Client: The target is a YegP family protein from Sulfurimonas sp.

Target sequence: MAEDKKNGYYVLTKNINATQPYRYVLKAPNHETILSSENYTTSRNARNGIESTRVNGIVEEHFEKRTSKADEPYFVLKATNGEIIGVSEMYSSTNACEHGIKAVIKYAAQASLVDETGSDGDNGSEGPVITNNPVRSKSNKYA

Starting binder: NAAIRARMANYMRRGLSLAARFQSLMSQAERSGGGRRRRLERMIRRTKREIKRLLRLHRRALAQA

In silico complex, binder last:
């Protein structure tokens, strides 16, 4: 079926009360969030993060399964330099976590973008960039 | 270095295109059986290998920047 939400979708949001207000999530067609990004200072940097997720998110070797201190499985998605660009929810089992990874692989590349930030314009920037500078969880590398 | 940035942008464009192809092929394979499915699975493996090669090239270019 050819509807956008049957291919999964990214949701880009802005929290105006935060110093790093932009973030995105990837949702499966059932509307469950399967990957959450870090926070970004600009919409452009968040959109670059989405493009990085589209490419890295189909490579199984870029996922790392982890276990929380409460013994709950989850995964992270890494960019080419090893920096974490997305984190899953906590799962009840390793099998559920692996299913979550498969869902990201299935939807990441062609998921549509729902822009909830209030930005309406064409993003006229240069073509997609897999990464600008991979270190962003500790610094304001997009500012 | 403008030359390095141009290579990185090229790898990104190609990577996005191949990732979209990968997802499309996966969807087609799920709907297929027999010889068609086996052919699609071979194309999927080639596409994934090429994506991984592009990601390695991008990583090397970034290290040179």
């Amino acid at each position: 079926m050819a509807e956008d939400k049957k291919n999964g979708y990214y949701v880009l949001t802005k929290n105006i009360n935060a110093t790093q207000p932009y973030r995105y999530v990837l949702k499966a067609p059932n509307h469950e969030t399967i990957l959450s990004s870090e926070n970004y200072t600009t919409s452009r940097n968040a959109r670059n993060g989405i493009e990085s997720t589209r490419v890295n998110g189909i490579v199984e070797e870029h996922f790392e399964k982890r276990t929380s201190k409460a013994d709950e499985p989850y995964f992270v998605l890494k960019a080419t330099n090893g920096e974490i660009i997305g984190v899953s929810e906590m799962y009840s089992s390793t099998n559920a976590c692996e299913h979550g990874i498969k869902a990201v692989i299935k939807y990441a590349a062609q998921a549509s973008l729902v822009d909830e930030t209030g930005s309406d314009g064409d993003n006229g920037s240069e073509g997609p960039v897999i990464t600008n500078n991979p270190v962003r969880s500790k610094s304001n590398k997009y500012a | 270095n403008a030359a390095i940035r141009a290579r990185m942008a090229n790898y990104m464009r190609r990577g996005l295109s191949l990732a979209a192809r990968f997802q499309s092929l996966m969807s087609q394979a799920e709907r297929s059986g027999g010889g068609r499915r086996r052919r699609l699975e071979r194309m999927i493996r080639r596409t994934k290998r090429e994506i991984k090669r592009l990601l390695r090239l991008h990583r090397r270019a970034l290290a040179q920047a």

Consultant: All structures and binding effects here are predictions, and none is a measurement.

Client: Would you expect M12Y to help this binder engage the target?

Consultant: No, it should greatly hinder engagement. M12, on the binder's first helix, only grazes target E51 and S52, and with tyrosine there the binder has no reliable docked position. A rigid ring may fit less easily than flexible methionine. The starting binder remains the template, the best design so far and the basis for the next swap.

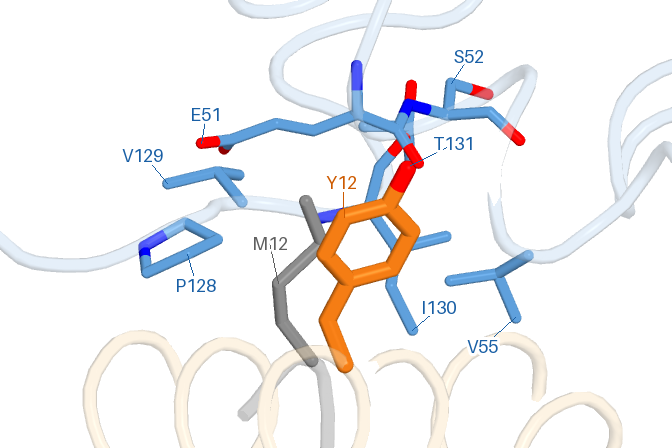
M12Y laid onto the earlier pose, with the old side chain gray, the new one orange and target residues, including E51, S52 and V55, blue. Here and below, any dashes link polar atoms that lie close in one sampled model; some don't hold up in repeat predictions, and the text doesn't count them.

Client: Evaluate the effect of E30M on affinity for the target.

Consultant: Predicted affinity decreases sharply. E30, on the first helix, makes only marginal contact with target K106, yet the methionine variant cannot be placed with confidence. Losing the attraction between opposite charges may contribute, though so light a contact hardly explains the size of the drop.

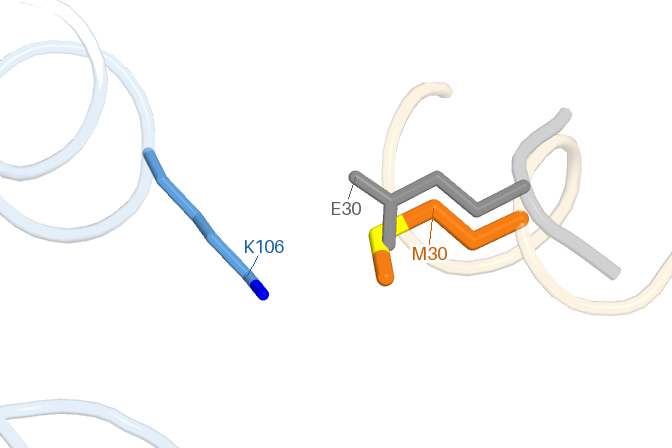
E30M beside target K106.

Client: Any binding benefit from L16Q?

Consultant: None, it's a predicted liability. L16, on the first helix, rests against target E51, R54 and V55. Glutamine keeps E51 and V55 and adds a hydrogen bond to E51, but loses R54. The new bond apparently doesn't repay the loss of leucine's nonpolar packing against this target helix.

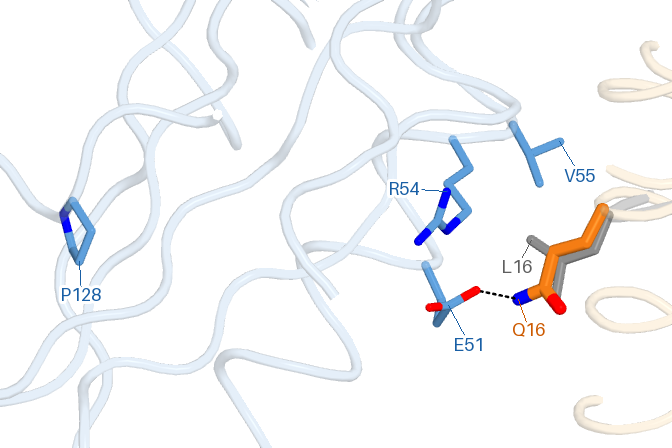
L16Q with target E51, R54 and V55.

Client: Does A20H compromise binding relative to the template?

Consultant: Yes, it compromises predicted binding. A20, on the first helix, sits against target Q110. With histidine the binder shifts, and the new side chain merely brushes target E51. The ring is probably too bulky for the original arrangement.

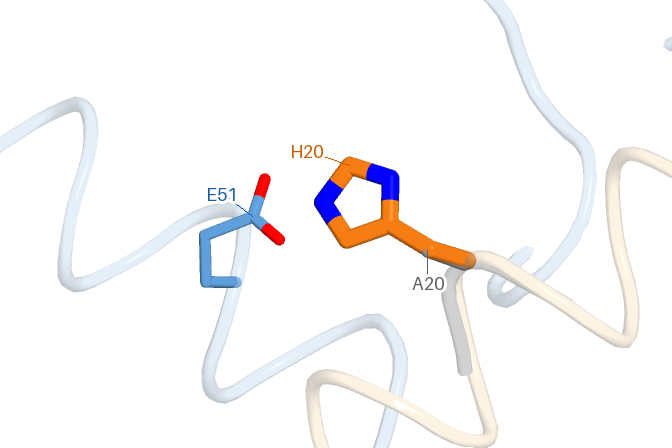
A20H near target E51, with the old binder laid onto the new pose.

Client: How would L62Q change the interaction with the target?

Consultant: It should strengthen it. Neither leucine nor glutamine at this second-helix position holds a consistent contact with the target, so the contacts don't explain the gain. A polar side chain may simply suit an exposed spot better. L62Q joins the template.

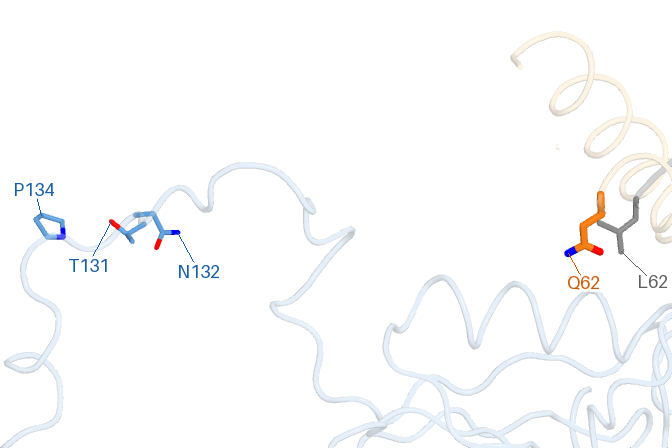
L62Q with target T131, N132 and P134.

Client: Real talk, is K52E bad news for binding?

Consultant: Yes, predicted binding suffers badly. K52, on the second helix, lies against target V59 and forms a salt bridge with target E61. Glutamate still reaches V59 but puts a negative charge close to E61. Turning attraction into repulsion is the likely cause.

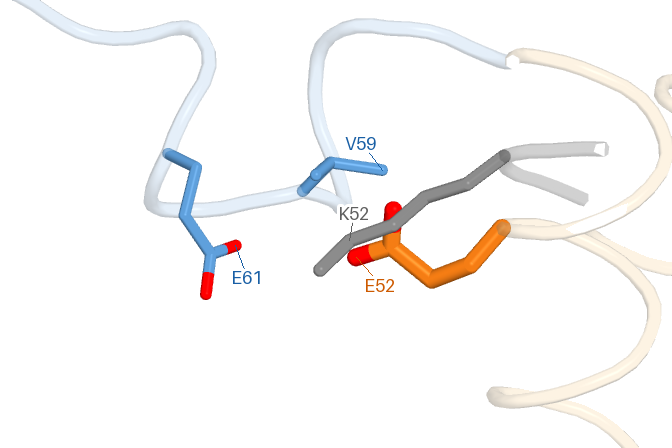
K52E beside target V59 and E61.

Client: Would you expect L55I to help the binder engage?

Consultant: No, it should hinder engagement severely. L55, on the second helix, nestles against target V55, N56 and T80, whereas the isoleucine variant has no dependable binding mode. The two side chains are the same size and both nonpolar, so shape probably matters: isoleucine branches nearer the backbone and is also somewhat less favorable in a helix.

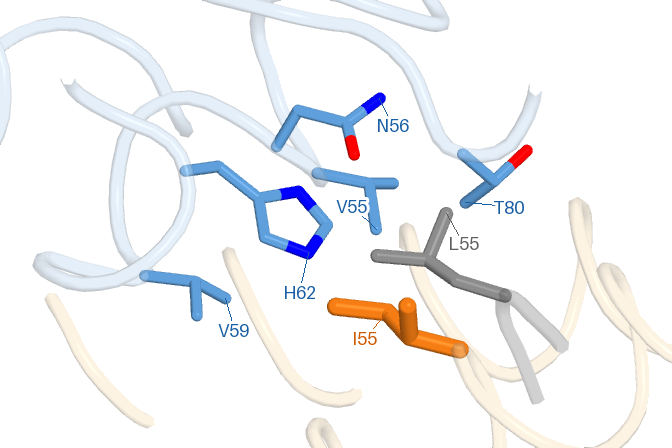
L55I among target V55, N56, V59, H62 and T80.

Client: Evaluate the effect of A19I on affinity.

Consultant: Computed affinity decreases steeply. A19, on the first helix, lightly touches target R54, V55 and A109. With isoleucine, no convincing complex emerges. The helix may pass so close to the target here that a branched side chain has no room.

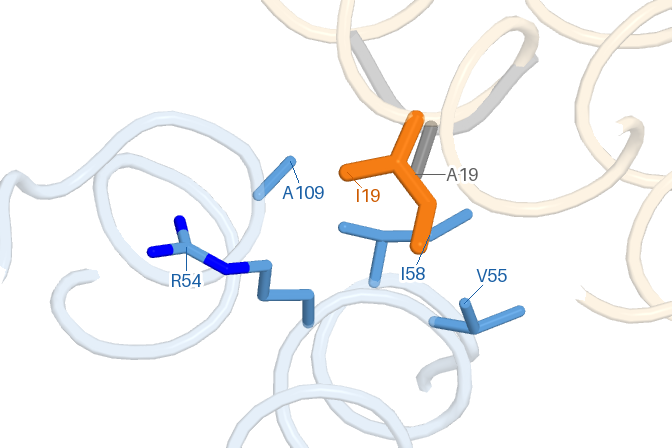
A19I laid onto the earlier pose, with target R54, V55, I58 and A109.

Client: Any binding benefit from Q23N?

Consultant: None, it's predicted to be a major liability. Q23, on the first helix, hydrogen-bonds to the backbone of target K106, A109 and Q110, and presses against those residues and Y107. Asparagine retains only the packing with Q110. Elsewhere, binder M12 gains target V55 and binder R59 loses target N81. Asparagine offers the same amide on a chain one carbon shorter, which seems too short to reach that backbone.

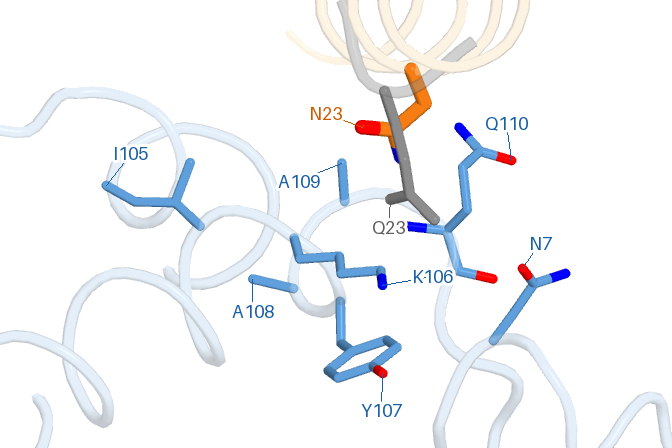
Q23N with the target stretch from I105 to Q110.

Client: Does F22V compromise binding relative to the template?

Consultant: No, it's a large predicted improvement. F22, on the first helix, contacts target I58 and I105, while valine keeps just I58. However, binder M26 now meets both isoleucines and binder K48 hydrogen-bonds to the I58 backbone, although binder I51 loses its contact with I58. Removing the ring plausibly lets the neighbors settle into a better fit. The template now carries F22V/L62Q.

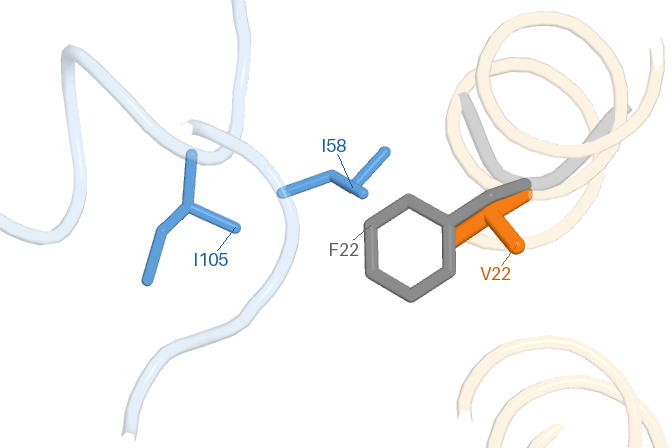
F22V beside target I58 and I105.

Client: How would A19G change the interaction?

Consultant: It should weaken it greatly. In this template, A19 skims target R54, V55, I58 and A109, and the glycine variant finds no trustworthy placement. Glycine removes the methyl group and tends to loosen helices, and either effect could matter. Given the isoleucine result, alanine looks like a balance between too much side chain and too little.

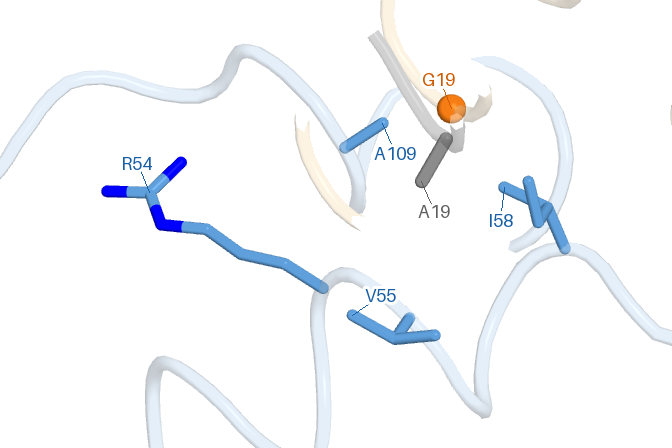
A19G with target R54, V55, I58 and A109.

Client: Real talk, is A20L bad news for binding?

Consultant: Yes, modelled binding suffers. Leucine keeps alanine's contact with target Q110 and adds A109, and binder M12 picks up target V55. But binder L16 loses target E51, and binder Q23 stops packing against target K106 and Y107. As with histidine, extra bulk at position 20 seems to disturb how the helix sits.

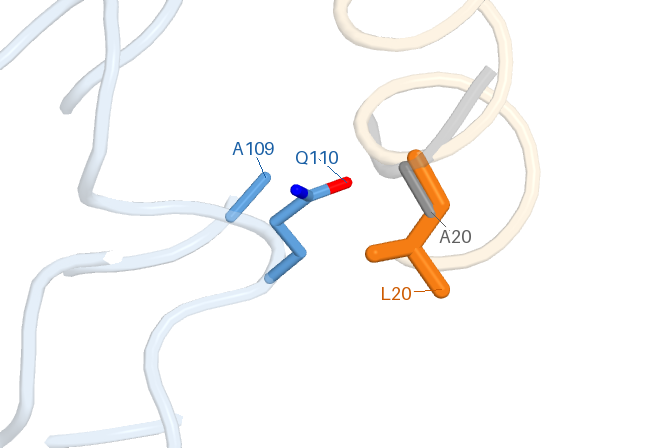
A20L beside target A109 and Q110.

Client: Would you expect M12F to help the binder engage?

Consultant: No, it should hinder engagement. In this template M12 leans on target E51, and phenylalanine extends that to S52 and V55. Binder A19 also gains target I58, while binder L55 loses target N56. The added contacts don't account for the decline, but both aromatic swaps fare worse, which suggests a slim, flexible chain suits this position.

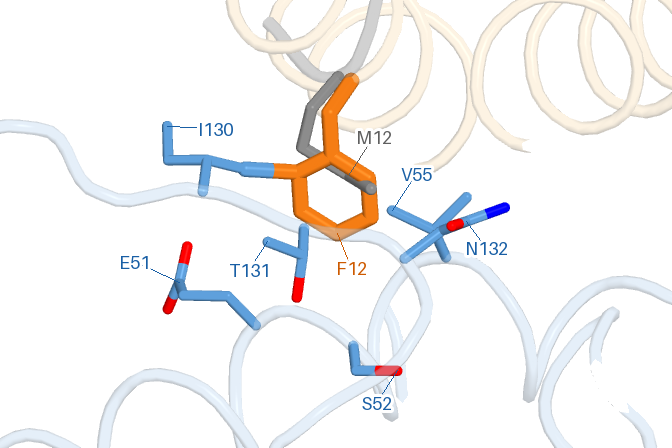
M12F near target E51, S52 and V55, with the old binder laid onto the new pose.

Client: Evaluate the effect of M26F on affinity.

Consultant: Expected affinity decreases. M26, on the first helix, spans target I58 and I105. Phenylalanine touches only I105, and binder I51 regains I58. That partly reverses the rearrangement seen with F22V, so a stiff ring may follow this nonpolar surface less well than methionine does.

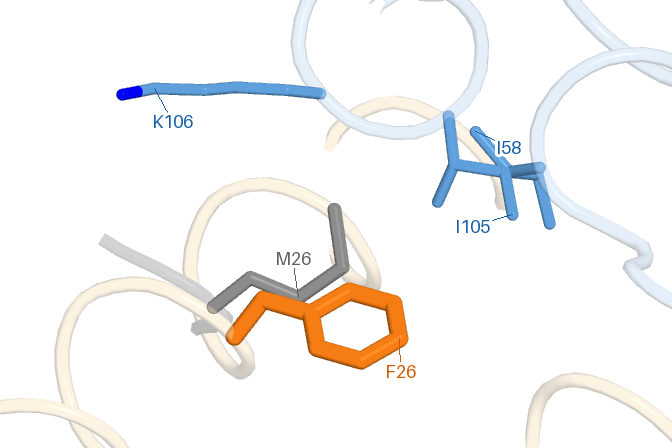
M26F with target I58, I105 and K106.

Client: Any binding benefit from A19I on the template that now has V22?

Consultant: None, it's again a severe predicted liability. Alanine's faint contacts with target R54, V55, I58 and A109 give way to a binder with no credible docking. Shrinking nearby position 22 apparently makes no room for isoleucine at 19.

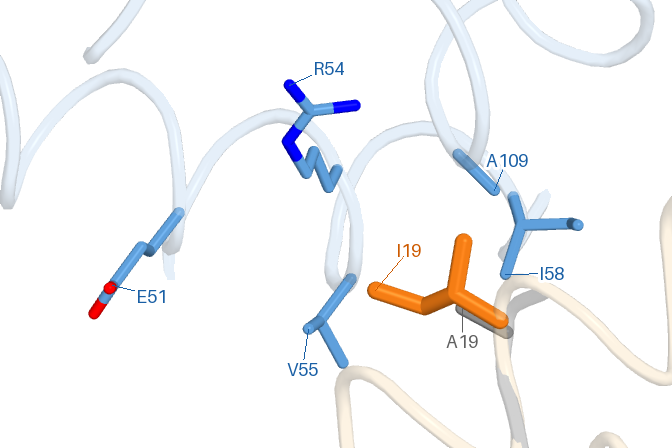
A19I laid onto the earlier pose, with target E51, R54, V55, I58 and A109.

Client: Does R59A compromise binding relative to the template?

Consultant: No, it's a predicted improvement. R59, on the second helix, lies against N81 in a target loop, and alanine meets the neighboring T80 instead. Binder L55 loses T80, and binder Q23 loses its packing with target K106 but keeps the hydrogen bond. A small, helix-friendly residue may sit more comfortably by this loop, though the contacts alone don't settle why. R59A is carried forward.

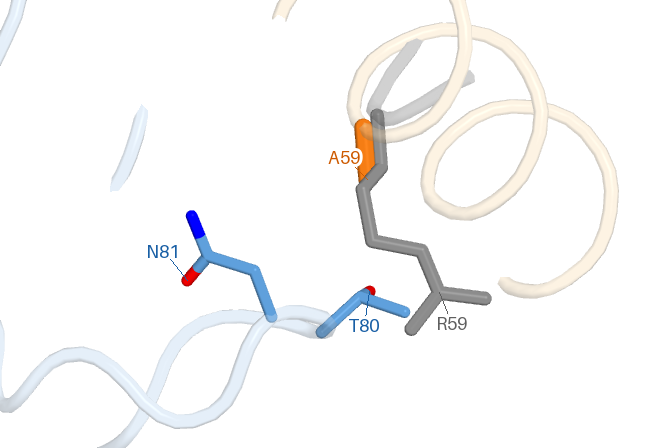
R59A beside target T80 and N81.

Client: Which variant ranks best overall?

Consultant: F22V/R59A/L62Q. Its predicted binding is far better than the starting binder's, and its interface is modelled with confidence.

Its sequence: NAAIRARMANYMRRGLSLAARVQSLMSQAERSGGGRRRRLERMIRRTKREIKRLLRLHARAQAQA

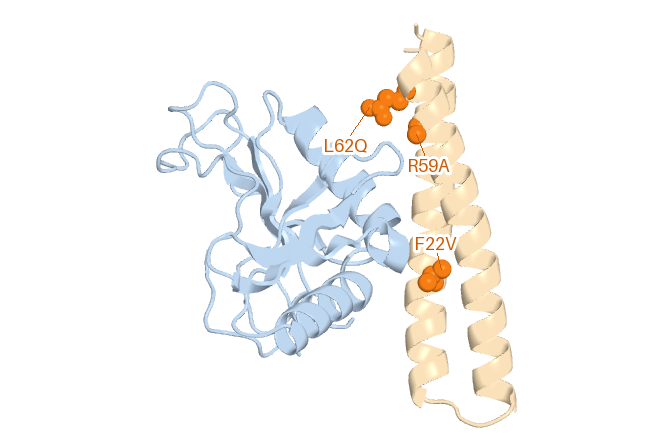
The whole final complex, with the target pale blue, the binder pale orange and the F22V/R59A/L62Q side chains as orange spheres.

Client: What does this target want from a binder?

Consultant: The predictions favor nonpolar side chains of closely matched size and shape. On the first helix, L16 covers target E51, R54 and V55, a compact V22 meets target I58, and flexible methionines at 12 and 26 reach target E51 and I105 respectively. On the second, L55 fits against target V55 and N56.

They also favor well-placed polar groups: a glutamine at 23, long enough to bond to the backbone of target K106, A109 and Q110, and a positive charge at 52 opposite target E61. Binder K48 adds a bond to the target I58 backbone, though no swap tests it. Alanine is preferred at binder positions 19, 20 and 59, and glutamine over leucine at 62.

The swaps to avoid, by these predictions, are aromatic rings at binder positions 12, 22 and 26, added bulk at 19 or 20, glycine at 19, glutamine at 16, a shorter amide at 23, methionine in place of E30, a negative charge at 52 and isoleucine at 55.